# Substitutions in a minibinder against a 2'-5' RNA ligase family protein

Our target is a 2'-5' RNA ligase family protein from Bacillota.

Target sequence: MKATFVLLANNELENMGRRIMLEAHKKSKLGFEMARLPHHISLKQPFHIESLEEIENYFDEFVKTLKPIKVILKEVKCYPSSVFGYSSGVMVIEADKSQELQSLHKRLNEELEKIFGECKANFDGDEYIFHMTVAIGGGSFDNYEKALKLLDQQEYDIEVIFNELGLLYYDDDKITPGSYFCYKRVAIV

Starting binder: SDIDAGDFILKFFEDFSKEAKKKGLSNEEFEKELLKKIKENRKDFKKVSKTDEFKKAQKRFLGFTPDFDDLSDGEMLEFVMKVADEVTFDRFI

The predicted pose of the binder on its target:
């Protein structure tokens, strides 16, 4: 079993992300794999858990320590990848790496390690990239590069307030990679 | 000090993908050249294959934990591509 904690998009950002997802699909047939989830920014990479109940109890207490978080969304980027046994890509909107986000990322990793043992993943740490994924798989990396070039807008400089925390969960050892779903949503007050 | 399995697979796959793009490989050529590249890096793959992280991934994606030297070409290719999928999703979810 795996889990992670995510900042859930407000309605305006959710609608913006859905428009970008549809635009990319119309340009290059990238598909809607990320439509399974509400749009979000992960606070850390997913980590192995032994008990959903125990991680949910921690999640409920963790969210009480938060205030609404300001994030600046910057540019849309593509990365090459293998997804579902094919050479493919990922399309994200990258967030500006604020001191608040870096401190939250570090704190979350430290607290999880102290309570549950080793939870740091390969791309966690000082070089962690905050991002909102809008497309993954579904097409070649060439299709991703074409879609990116043809988007109506590739660069943003928008401030968004995140006021909801999500718990993403991955249940079974033999399911398709990336089959997370949003198990729980709690307001950040 | 030891090679982290996730970092190794992701870097290996990213480097290969850049080469494949430069060469303009088709999807069929991509799989053949990837397998060739895995074999050229057999020593590093064998080292990484001894980690608990790698063995857990083998059990998840193949249903068993064979020695790396006992993998068929098809099993080797399937496993590396599924690990790359998992690393990609976990990085970008």
């Amino acid at each position: 079993m795996k889990a992670t904690f995510v900042l859930l998009a407000n309605n305006e950002l959710e609608n913006m992300g859905r428009r970008i997802m549809l635009e990319a699909h119309k340009k290059s047939k990238l598909g809607f794999e990320m439509a399974r989830l509400p749009h979000h920014i992960s606070l850390k990479q997913p980590f192995h858990i032994e008990s959903l109940e125990e991680i949910e109890n921690y999640f409920d207490e963790f969210v009480k320590t938060l205030k609404p978080i300001k994030v600046i969304l910057k540019e849309v980027k593509c990365y090459p990848s293998s997804v579902f046994g094919y050479s493919s890509g990922v399309m994200v909107i990258e967030a500006d790496k604020s001191q608040e986000l870096q401190s939250l990322h570090k704190r979350l990793n430290e607290e999880l390690e102290k309570i549950f043992g080793e939870c740091k993943a390969n791309f966690d740490g000082d070089e962690y990239i905050f991002h909102m994924t809008v497309a993954i798989g579904g097409g070649s990396f060439d299709n991703y590069e074409k879609a990116l070039k043809l988007l109506d807008q590739q660069e943003y400089d928008i401030e968004v307030i995140f006021n909801e925390l999500g718990l993403l969960y991955y249940d079974d050892d033999k399911i398709t990679p990336g089959s997370y779903f949003c198990y729980k949503r709690v307001a950040i007050v | 000090s030891d090679i982290d399995a996730g970092d190794f697979i992701l870097k290996f796959f990213e480097d290969f993908s850049k080469e494949a793009k430069k060469k303009g490989l088709s999807n069929e050529e991509f799989e053949k050249e990837l397998l060739k590249k895995i074999k050229e890096n057999r020593k590093d793959f064998k080292k990484v294959s001894k980690t608990d992280e790698f063995k857990k991934a083998q059990k998840r994606f193949l249903g068993f934990t064979p020695d790396f030297d006992d993998l068929s070409d098809g099993e080797m290719l399937e496993f590396v591509m599924k690990v790359a999928d998992e690393v990609t999703f976990d990085r970008f979810i």

Every structure and every effect on binding that I describe is a computer prediction, and none is measured.

## K82R and D90N

The starting binder is our template, and we begin in its helix 4. K82 only grazes target P177. D90 makes a salt bridge to the target's K2, rests against P46, and hydrogen bonds to Y180 and, through its backbone, Q45.

Modelled with the target, this mutant is seemingly a weaker binder. It has no reliable bound structure. I suspect the lost negative charge, but cannot separate the two substitutions.

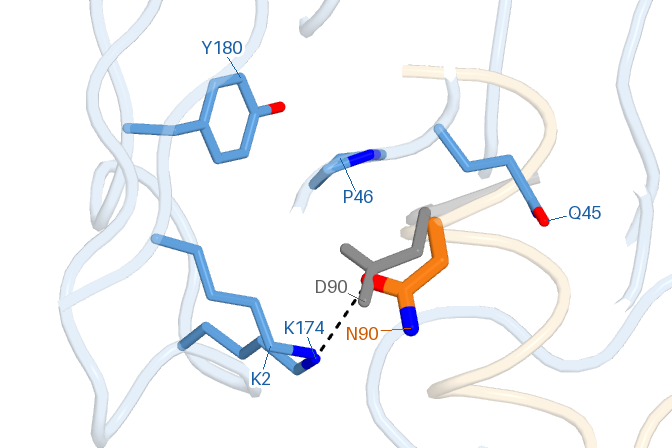
D90N near target K2, Q45, P46 and Y180, with the old side chain gray, the new one orange and target residues blue. Only one of the repeated predictions is pictured each time, with dashes for its possible hydrogen bonds; the text follows the consensus of the predictions, so the two can differ.

## D85P and F92W

Also in helix 4, D85 touches target V83 and P177 and hydrogen bonds to the F84 backbone. F92 sits against target Y79, V90 and H131, its backbone bonding to H131 and T133.

This pair versus the template: predicted to be far weaker. No clear placement emerges. Proline may distort the helix, tryptophan may be too bulky, or both.

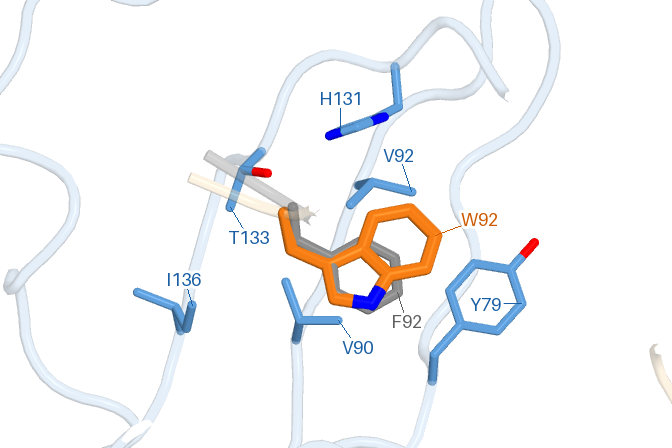
F92W among target Y79, V90, H131 and T133.

## R60E and R91N

R60, in helix 3, brushes target K174, while R91, in helix 4, lies against target F123.

Introduced into this binder, these substitutions are a predicted setback for binding. The new contacts are uncertain. Asparagine lacks arginine's reach along an aromatic ring, which could matter, as could the charge reversal at position 60.

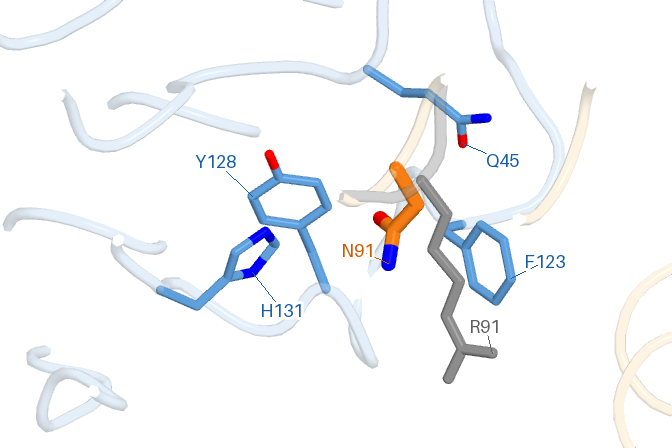
R91N near target Q45, F123, Y128 and H131.

## F13S and D90S

Now two residues become serine: F13, which leans on target S82 from helix 1, and D90, the partner of target K2.

The way I read the prediction, this is a large loss for binding. The complex is too uncertain to inspect, but serine can supply neither the ring's bulk nor the salt bridge, so either substitution could be responsible.

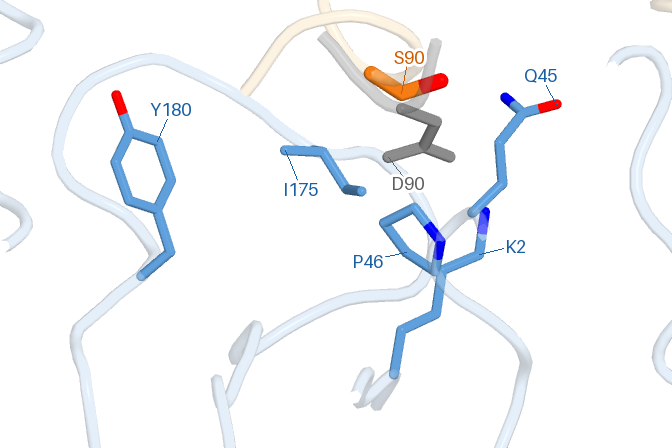
D90S beside target K2, Q45, P46 and Y180.

## F13H

Here F13, the neighbour of target S82, changes alone and keeps a ring.

In the modelled complex, the F13H mutant appears to be a much weaker binder. It finds no convincing position. Histidine is smaller and more polar, so perhaps this template depends on hydrophobic packing here.

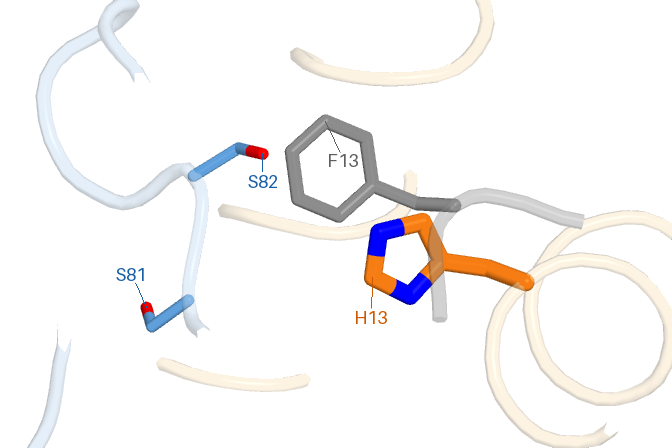
F13H next to target S81 and S82.

## F30Q

We move to helix 2, where F30 contacts target S87.

F30Q against the template: weaker, by prediction. I have no dependable structure, but a polar amide may be a poor replacement for a ring that could also help hold the binder's helices together.

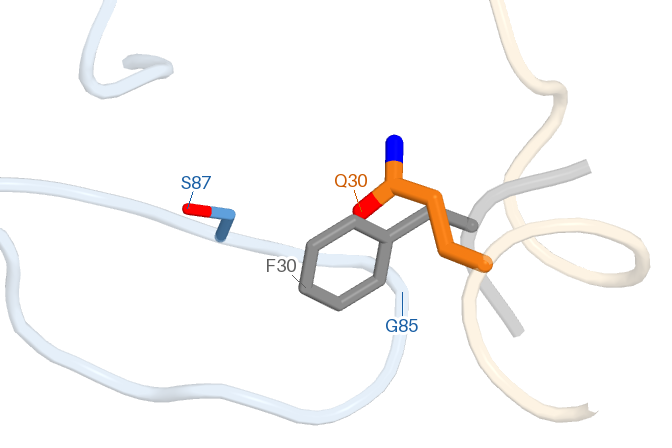
F30Q near target G85 and S87.

## F30R and I93Q

This time F30, beside target S87, changes along with the binder's terminal residue. I93 nestles among target M34, L37, P46 and Y180, with backbone hydrogen bonds to H40 and S42.

Put into this binder, the pair is expected to be a severe setback. The binding arrangement is unresolved. Glutamine probably suits that largely hydrophobic pocket poorly, although the arginine may share the blame.

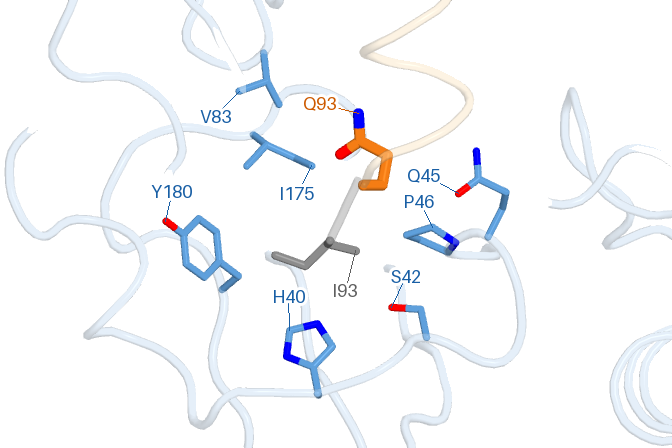
I93Q with target H40, S42, P46 and Y180.

## D7N and F30V

D7, in helix 1, scarcely reaches target N122. It becomes asparagine, while F30, against target S87, becomes valine.

As I see the prediction, this is a non-event for binding, and the template stays. N7 now touches target F123, and V30 has no lasting target contact. Perhaps a smaller hydrophobic residue suffices at position 30, or perhaps the two effects cancel.

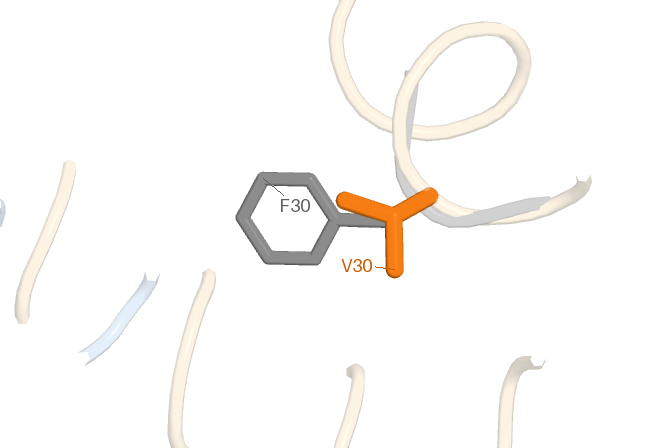
F30V, with the old binder laid onto the new pose and no target residue near enough to draw.

## K59T and F92A

K59, in helix 3, has no regular partner on the target. F92 is the ring lodged against target Y79, V90 and H131.

Modelled in complex, this mutant looks like a far weaker binder. It cannot be placed reliably. Removing the ring likely leaves a cavity, though K59T is not tested separately.

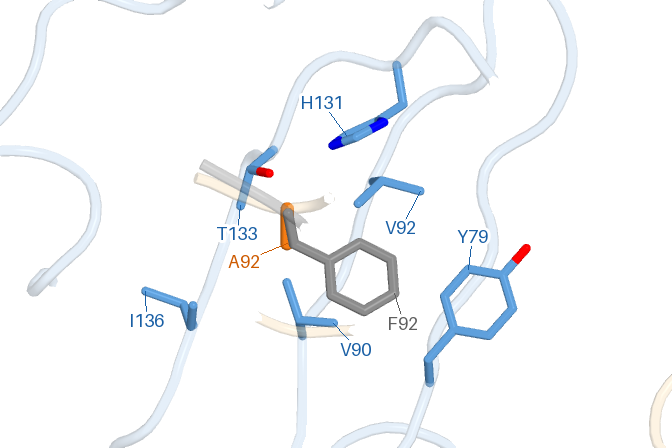
F92A amid target Y79, V90, H131 and T133.

## D4N

D4 sits in a loop near the binder's amino terminus and makes no consistent target contact.

D4N versus the template: computed to be equivalent, so we do not keep it. N4 touches and hydrogen bonds to target N122. Elsewhere, binder N27, E53 and R60 pick up target Y86, N122 and H48, respectively. Extra contacts need not improve predicted binding, perhaps because exposed polar groups are just as well satisfied by water.

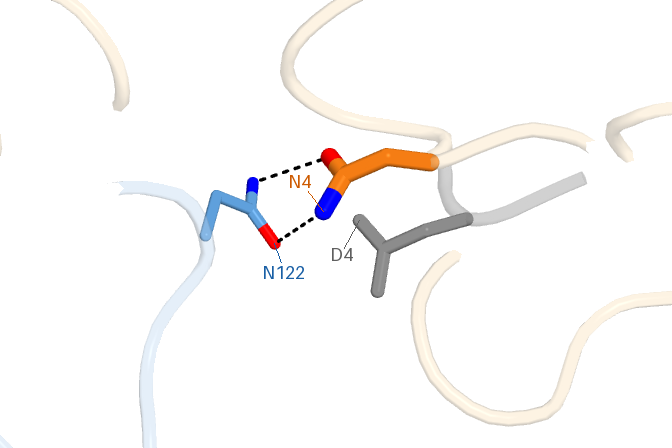
D4N beside target N122.

## D7K and F13H

Both substitutions are in helix 1, where D7 skims target N122 and F13 rests on target S82.

Introduced together, they are a large predicted improvement for binding, and this mutant becomes the template. K7 lies along target N122 and F123, hydrogen bonds to the N122 backbone and forms a salt bridge with E127. H13 hardly touches target S82. Among other shifts, binder K21 pairs with target D142 and binder E53 bonds to target N122, while binder D90 loses its bond to target Y180.

Remember that F13H alone is strongly unfavorable in the predictions, so the comparison points to D7K. Lysine plausibly has the length to reach an acidic partner that aspartate would repel.

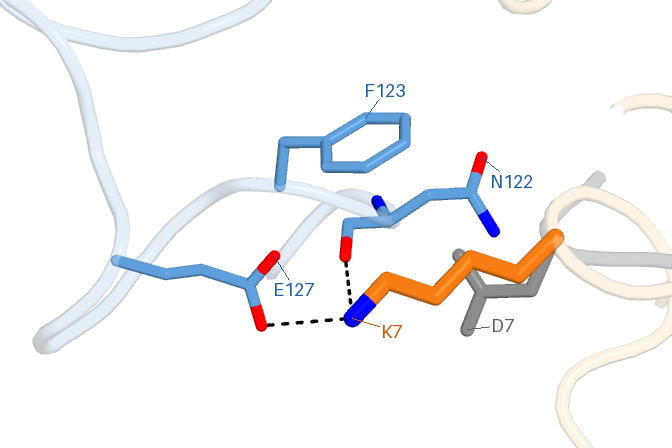
D7K with target N122, F123 and E127.

## R91N

In our new template, R91 lies against target F123, and its backbone hydrogen bonds to target H131.

The way I see it, R91N is a heavy predicted loss for binding. No trustworthy complex results. Since asparagine could still offer the backbone bond, I suspect that what it lacks is arginine's long, charged side chain against the aromatic ring.

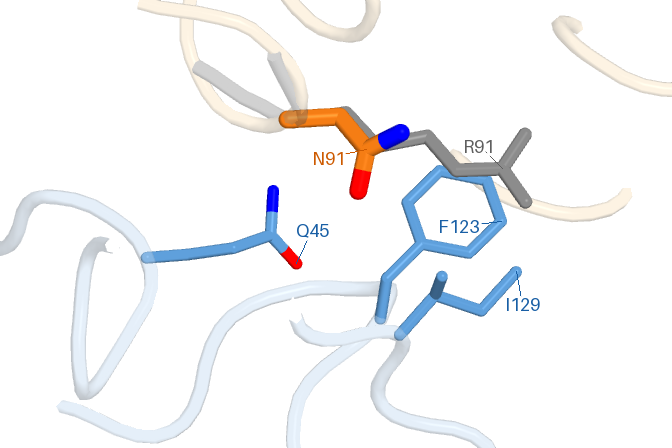
R91N near target Q45, F123 and I129.

## E14H and E53T

E14, in helix 1, just reaches target P80, and E53, in helix 3, hydrogen bonds to target N122.

This mutant, modelled with the target, seems a weaker binder. H14 settles against target P80, but T53 loses steady contact, and binder R60 leaves target D172. The missing hydrogen bond may outweigh the new packing, though neither substitution is isolated.

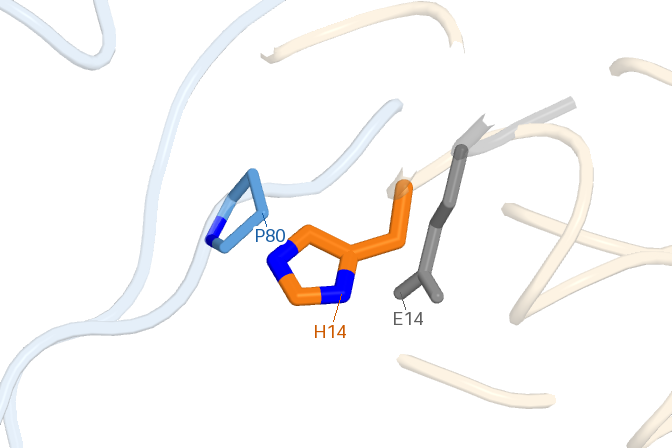
E14H next to target P80.

## K7Y

We return to K7, which engages target N122, F123 and E127, and put a tyrosine there.

K7Y compared with the template: far weaker in the prediction. Its position on the target is unclear. Tyrosine can pack and hydrogen bond but cannot form the salt bridge, which supports a role for the positive charge.

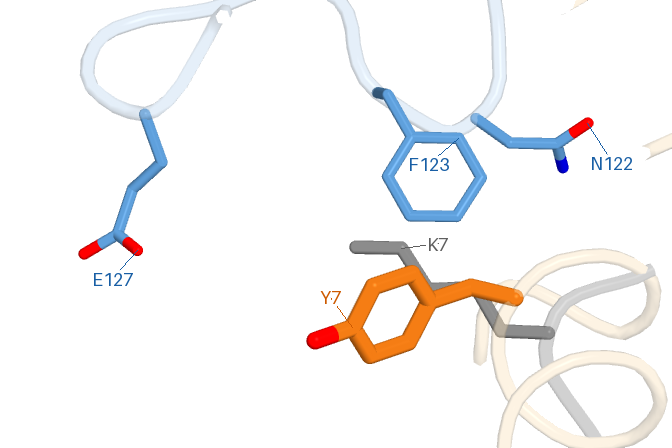
K7Y near target N122, F123 and E127.

## T88S

T88, in helix 4, rests against target S81 and V83. Serine keeps its hydroxyl and drops its methyl group.

Introduced into this binder, T88S is a predicted improvement, and we carry it forward in the template. S88 touches target S82 and hydrogen bonds to its backbone. Binder H13 now bonds to target S82 and the G85 backbone and contacts Y86, although some packing elsewhere is lost, including binder F92 on target H131. My inference is that the smaller side chain lets this target loop fit more closely.

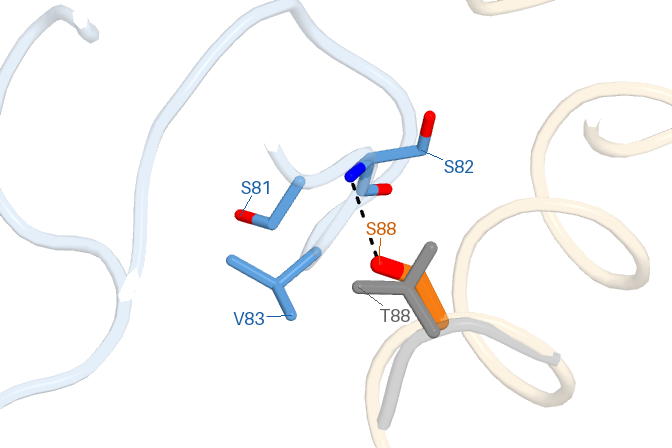
T88S beside target S81, S82 and V83.

## R60E and D85F

In this template, R60 leans on target H48. D85 contacts target V83 and F84 and hydrogen bonds to the latter's backbone.

To my eye, the prediction here is a loss for binding. E60 lands near target D173, another negative charge. F85 touches target V83, F84, T176 and P177 but lacks the hydrogen bond, and binder I93 loses target M34. Repulsion, the missing bond or both could explain it.

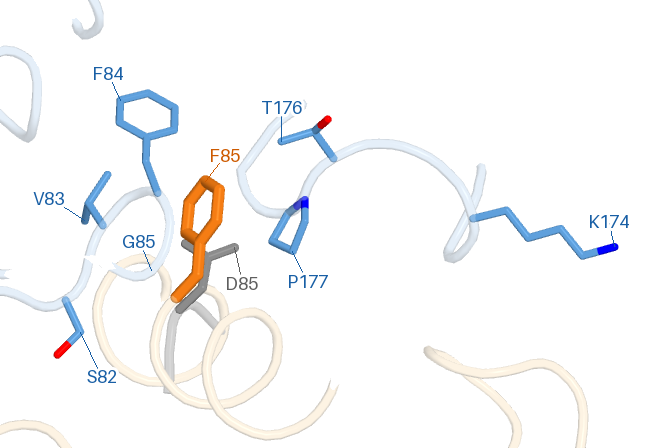
D85F among target V83, F84, T176 and P177.

## D90K

Now we reverse the charge of D90, which pairs with target K2, touches P46 and bonds through its backbone to Q45.

Modelled in complex, the D90K mutant is seemingly a far weaker binder. K90 keeps the contacts with target Q45 and P46 but now lies against K2, so repulsion probably replaces attraction. Binder H13 also loses much of its hold on target S82, G85 and Y86.

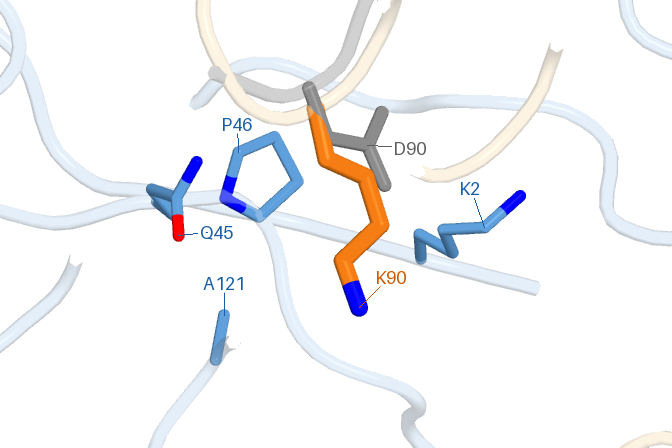
D90K with target K2, Q45 and P46.

## What this target wants from a binder

The best design carries D7K, F13H and T88S, and is predicted to bind far better than the start, with a well-defined interface.

Its sequence: SDIDAGKFILKFHEDFSKEAKKKGLSNEEFEKELLKKIKENRKDFKKVSKTDEFKKAQKRFLGFTPDFDDLSDGEMLEFVMKVADEVSFDRFI

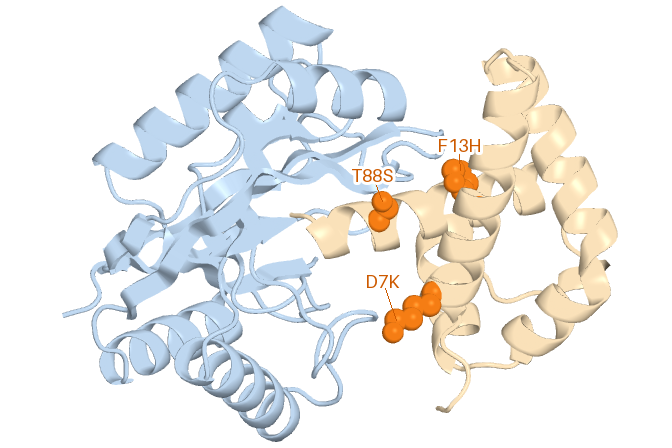
The whole final complex, with the target pale blue, the binder pale orange and side chains that differ from the start as orange spheres.

The predictions favor an interface built on the binder's helix 4 and tail. Hydrophobic side chains anchor it: F89 against target V83, I136 and Y180, F92 against target Y79 and V90, and I93 among target M34, L37, P46 and Y180. The tail end's backbone also bonds to target H40, S42, H131 and T133.

Around those anchors, they favor well-placed charges: a lysine at binder position 7 for target E127, an aspartate at 90 for target K2, and an arginine at 91 against target F123. Along the target loop from S82 to Y86, they favor hydrogen bonding, with a small serine at binder position 88, accompanied by D85 and H13. That histidine depends on context, since it fares badly alone. Binder position 30 seems best kept hydrophobic.

The predictions argue against lysine at 90, tyrosine at 7, asparagine at 91 and glutamine at 30. With less certainty, because these substitutions come paired with others, they also discourage resizing F92, making I93 polar, removing the hydrogen bonds of E53 or D85, and placing an acid at binder position 60, near target D173.